# Designing an antibody Fv against a bacterial DUF1684 domain-containing protein

Target sequence: MTLSLLDWRRRVHTLYATARAADDPEAGWAGWRSGRDELFARHPDSPLSAAGRASFTGLPVAPYDPDLRFRTRVEDAEPQRLELPTADDGVVPMDRIGTVALGDLGRLDVWWLGGYGGGVFLPLRDGSAGRTTYGGGRYLLDTIKGADLGSDDGHLVVDLNFAYHPSCTYDPRWSCPLPQAGNRLDAVVAAGEQLPAGGSWY

Starting Fv (H: marks the heavy chain and L: the light, each numbered sequentially): VH: EVQLVESGGGLIQPGGSLRLSCAASGFTSKNDLTSWVRQAPGKGLEWVSVINSGGYANYADSVKGRFTISRDNSKNTLYLQMSSLRAEDTAVYYCAREISRDKVYWGQGTMVTVSS VL: DIQMTQSPFTLSASVGDRVTITCRASQSSDVEVNWYQQKPGKAPKLLIYANDKLNSGVPSRFSGSESGTDFTLTISSLQPEDFATYYCQQLKSGFRTFGQGTKVEIK

All structures and binding outcomes here are computer predictions, not measurements.

## CDR-H3 and CDR-L1

Is H:S100E, in CDR-H3, likely to harm binding? Yes, the predicted loss is large. H:Ser100 rests against the target's Asp186, whereas the glutamate variant has no reliable modelled pose. A longer, negative side chain beside an aspartate could bring both crowding and repulsion. The starting design remains the template, the best design so far, on which each round builds.

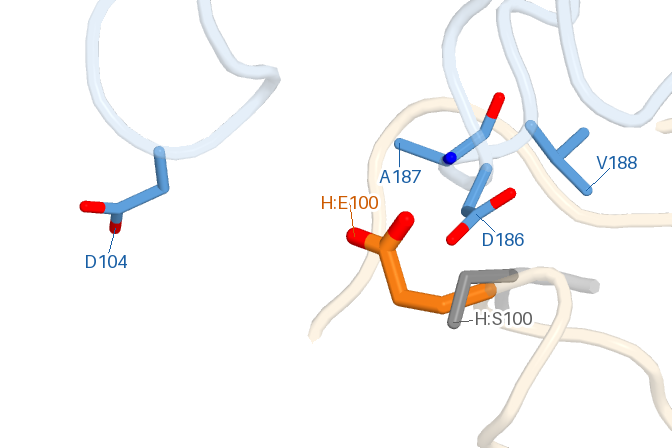
H:S100E laid onto the template's pose near target Asp186, Ala187 and Val188, with the old side chain gray, the new one orange and target residues blue. Only one of the repeated predictions is pictured each time, with dashes for its possible hydrogen bonds; the description keeps to bonds found in a majority of the models.

Does L:D30F, in CDR-L1, count as a gain, a loss or neutral? A large predicted gain. L:Asp30 touches only the target's Leu178, while phenylalanine also lies against Tyr134, Gly135 and Gly136. Glycines leave their backbone exposed, and a broad nonpolar ring probably covers this patch better than a short, charged group. The variant becomes the template.

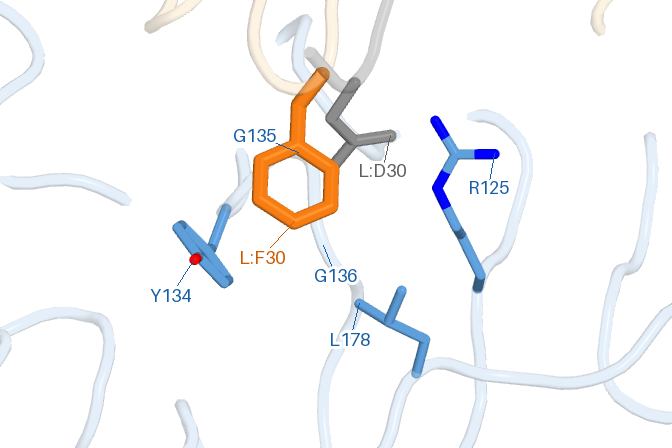
L:D30F with target Arg125, Tyr134, Gly135, Gly136 and Leu178.

With L:F30V, would the binder hold the target more firmly? No, much less firmly, the prediction says. Valine keeps none of the ring's contacts steadily, and backbone hydrogen bonding shifts between CDR-L3 and target Gly130 and Arg131. Being nonpolar is apparently not enough, as valine seems too short to reach the patch. L:Phe30 stays.

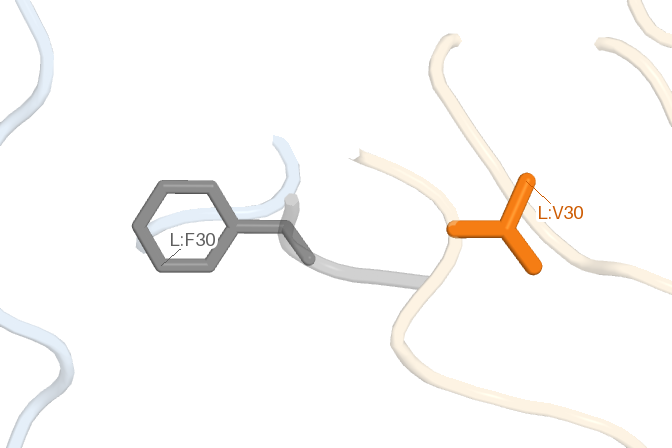
L:F30V with the old binder laid onto the new pose and no target residue close enough to be drawn.

What is L:F30L likely to do to binding? Likely very little. Leucine, one carbon longer in reach than valine, still covers target Tyr134, Gly135 and Gly136, though it misses Leu178. This suggests that covering those three residues matters more than having an aromatic ring. The template keeps phenylalanine.

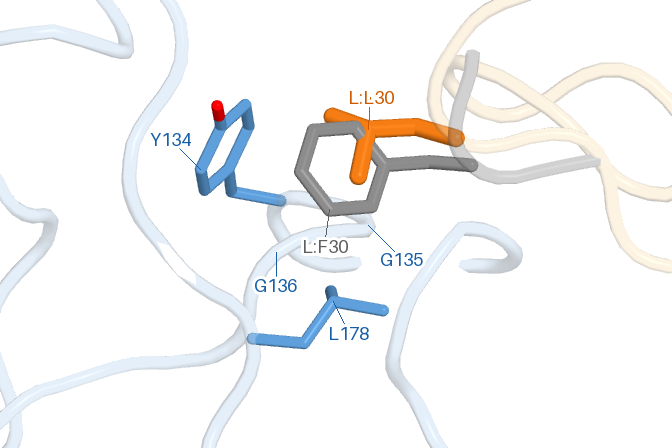
L:F30L with target Tyr134, Gly135, Gly136 and Leu178.

Does H:S100Y improve affinity? No, predicted affinity drops sharply. Replacing the serine beside target Asp186 again leaves the model unable to place the binder with confidence. Tyrosine is uncharged, so repulsion cannot explain both substitutions here, and limited room is the likelier common cause. H:Ser100 is retained.

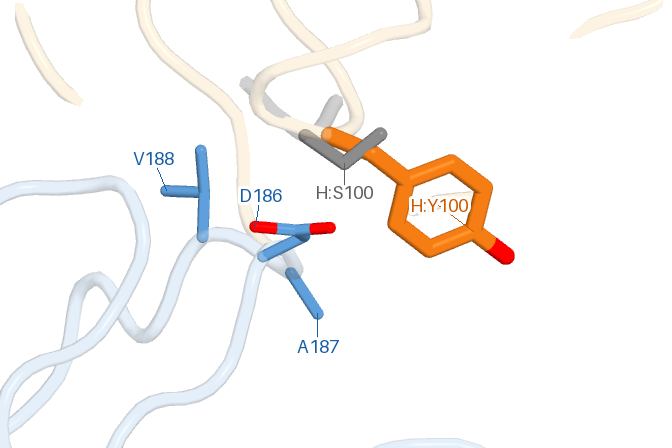
H:S100Y laid onto the template's pose near target Asp186, Ala187 and Val188.

## CDR-H2 and CDR-L3

Is H:N58P, in CDR-H2, likely to be harmful? Yes, binding is predicted to be far weaker. H:Asn58 only grazes target Gly198, and proline makes no lasting contact. Elsewhere a few contacts form, but H:Lys30 loses its salt bridge to target Asp67, H:Asn52 its hydrogen bond to Thr132, and L:Phe95 its contact with Gly198. Proline restricts the backbone and lacks an amide hydrogen, so it may distort this region. The edit is dropped.

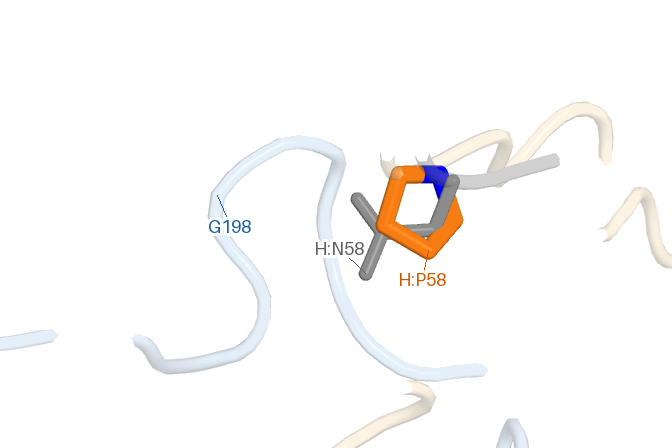
H:N58P with target Gly198.

Is L:L91F, in CDR-L3, a gain, a loss or neutral? A predicted gain. Both leucine and phenylalanine press against target Arg131. Meanwhile L:Lys92 loses a backbone hydrogen bond to target Gly130, and L:Arg96 no longer packs against Arg131. These contacts alone do not explain the improvement, though an aromatic face may suit arginine's flat, positive tip better than leucine does. This variant becomes the template.

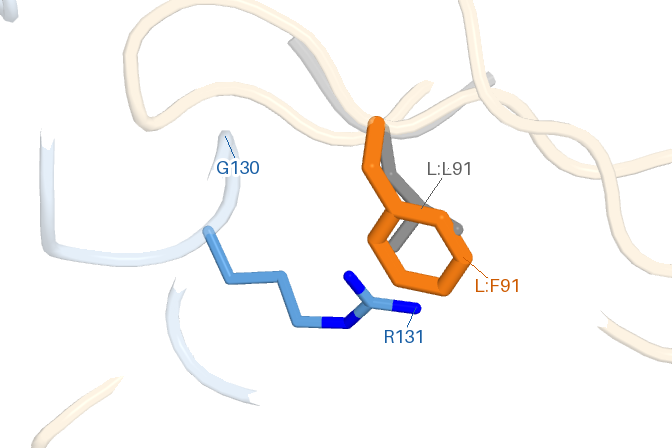
L:L91F with target Gly130 and Arg131.

Would H:N58Y tighten the binder's grip? No, the predicted grip is about as firm as before. Where asparagine just brushes target Gly198, tyrosine meets Thr132, Leu195 and Ala197 and hydrogen-bonds to the Leu195 backbone. However, H:Asn52 and H:Tyr56 both let go of Thr132, with H:Tyr56 picking up target Pro60 and Val61. The ring seems to trade one set of contacts for another, and the template is unchanged.

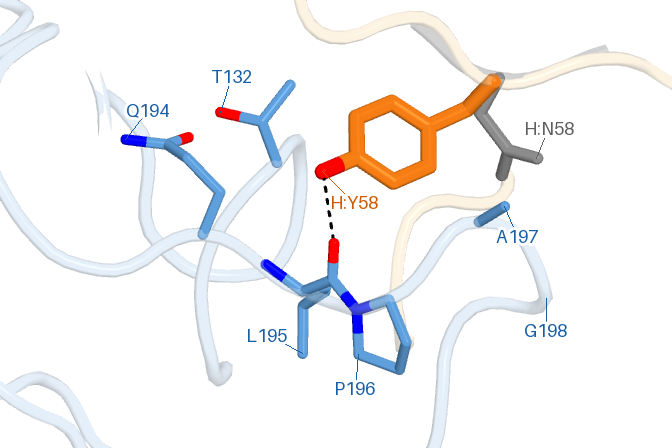
H:N58Y with target Thr132 and the stretch from Gln194 to Gly198.

What should we expect from L:S93N, in CDR-L3? Essentially no change in predicted binding. Serine and asparagine make the same backbone hydrogen bond to target Gly130, which needs no particular side chain. Asparagine also touches Gly199, apparently to little effect. L:Ser93 stays.

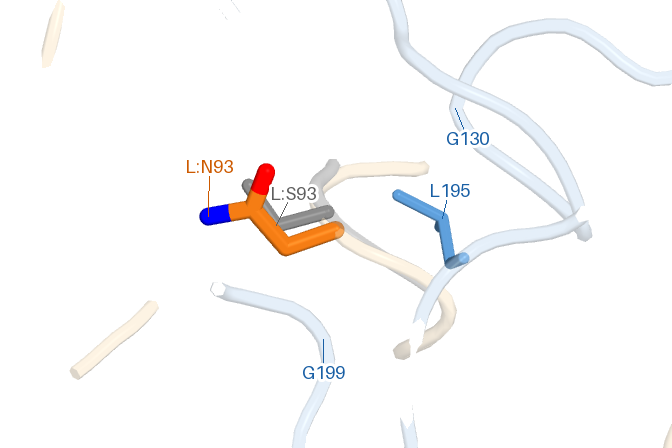
L:S93N with target Gly130, Leu195 and Gly199.

## The heavy-chain loops and CDR-L3

Does H:I99V, in CDR-H3, raise affinity? No, predicted affinity holds steady. Both residues pair backbone to backbone with target Val188. Valine keeps isoleucine's branching near the main chain, and the missing methyl group seems dispensable. The template keeps H:Ile99.

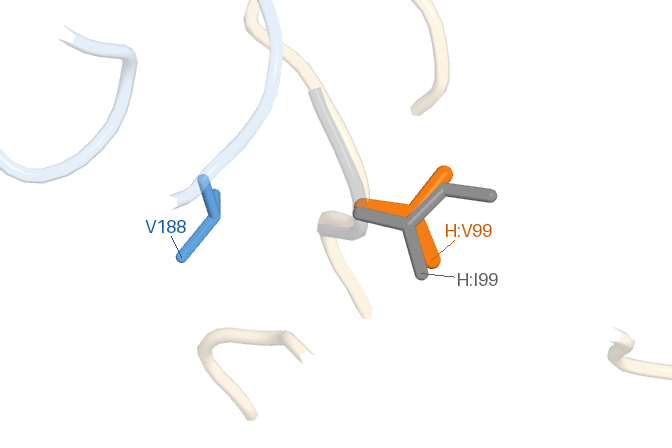
H:I99V with target Val188.

Is L:K92Y, in CDR-L3, likely to hurt binding? No, it is likely neutral. Lysine and tyrosine each make only glancing contact with target Gly130, so neither the charge nor the ring appears to find a partner. The edit is not carried forward.

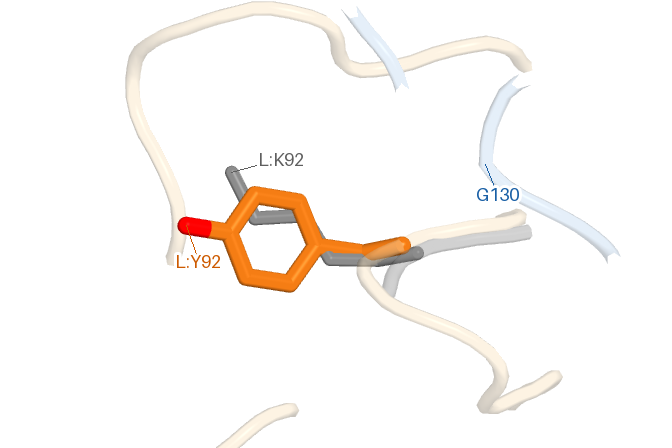
L:K92Y with target Gly130.

Where does H:N52Y, in CDR-H2, fall: gain, loss or neutral? A large predicted loss. H:Asn52 sits against target Thr132 and hydrogen-bonds to both it and Gln194. The tyrosine variant yields no dependable pose, so its contacts are unknown. A bulky ring plausibly cannot fit where the compact amide links these polar partners. Asparagine stays.

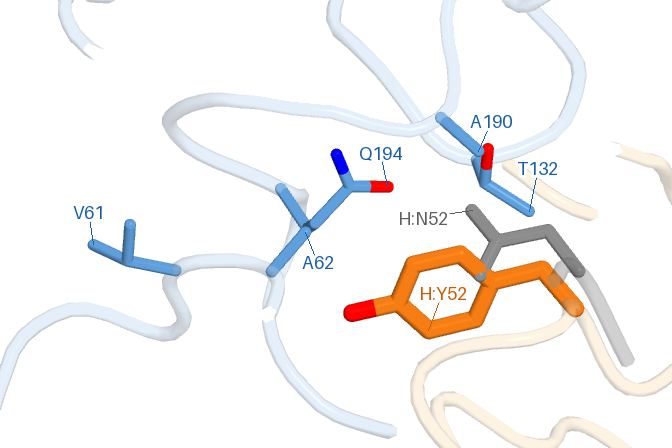
H:N52Y with target Val61, Ala62, Thr132, Ala190 and Gln194.

Would the binder hold on more firmly with H:L33P, in CDR-H1? No, it is predicted to hold less firmly. H:Leu33 nestles against target Arg131, Thr132 and Val188, and proline keeps only the latter two. H:Asn31 loses its hydrogen bond to the target's Ala190 backbone, and H:Asn52 loses those to Thr132 and Gln194, although it and H:Ser53 find other contacts. Shorter reach and a constrained backbone may both contribute. The template keeps leucine.

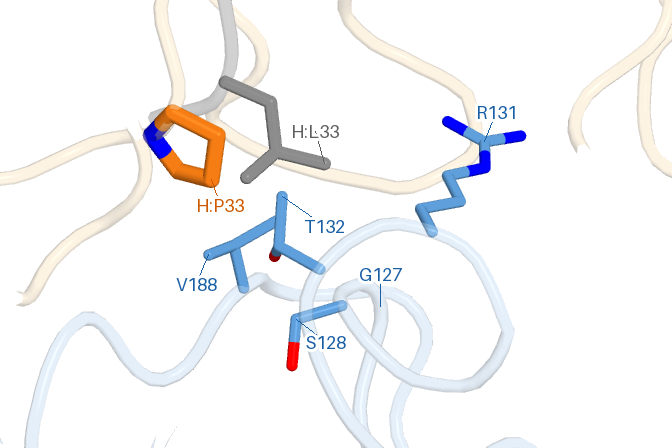
H:L33P with target Gly127, Ser128, Arg131, Thr132 and Val188.

What is H:E98L, in CDR-H3, likely to do to binding? Likely diminish it. H:Glu98 forms a salt bridge with target Arg131, while leucine merely skims Gly127, Arg131 and Val188. H:Asn52 also loses hold of Thr132, but that happens in the neutral H:N58Y round too, so the missing charge partner is the more probable cause. Glutamate stays.

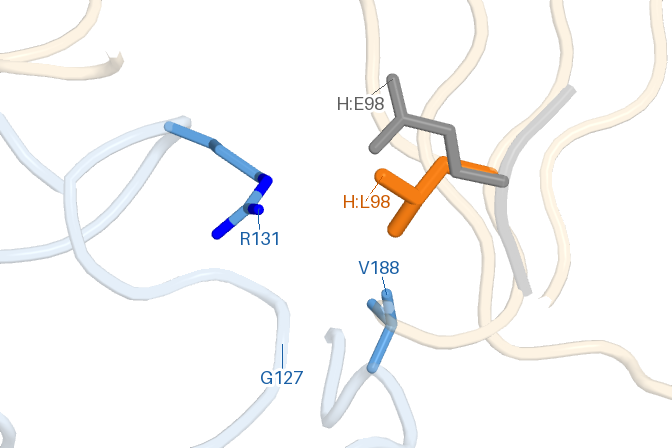
H:E98L with target Gly127, Arg131 and Val188.

## The whole interface

The best design carries L:D30F/L:L91F. It is predicted to bind far better than the starting Fv, with a confidently modelled interface.

Its sequence: VH: EVQLVESGGGLIQPGGSLRLSCAASGFTSKNDLTSWVRQAPGKGLEWVSVINSGGYANYADSVKGRFTISRDNSKNTLYLQMSSLRAEDTAVYYCAREISRDKVYWGQGTMVTVSS VL: DIQMTQSPFTLSASVGDRVTITCRASQSSFVEVNWYQQKPGKAPKLLIYANDKLNSGVPSRFSGSESGTDFTLTISSLQPEDFATYYCQQFKSGFRTFGQGTKVEIK

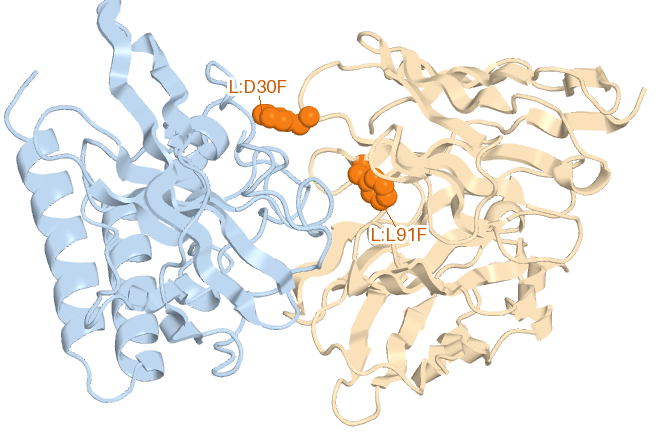
The final complex, with the target pale blue, the binder pale orange and the side chains that differ from the start as orange spheres.

The predictions favor a nonpolar side chain at L:30 long enough to cover target Tyr134, Gly135 and Gly136, with phenylalanine and leucine about equal. Around target Arg131 they favor an aromatic ring at L:91, a negative charge at H:98 and leucine at H:33. They also favor compact polar residues at H:52, between target Thr132 and Gln194, and at H:100, beside Asp186.

Salt bridges from H:Lys30 to target Asp65 and Asp67, H:Arg101 to Asp186, and L:Glu32 to Arg125 and Arg131 also support the modelled interface, though no round edits those residues. Tyrosine at H:58 or L:92, asparagine at L:93 and valine at H:99 are tolerated without predicted benefit.

The predictions argue against aspartate or valine at L:30, larger side chains at H:52 or H:100, proline at H:33 or H:58, and giving up the charge at H:98.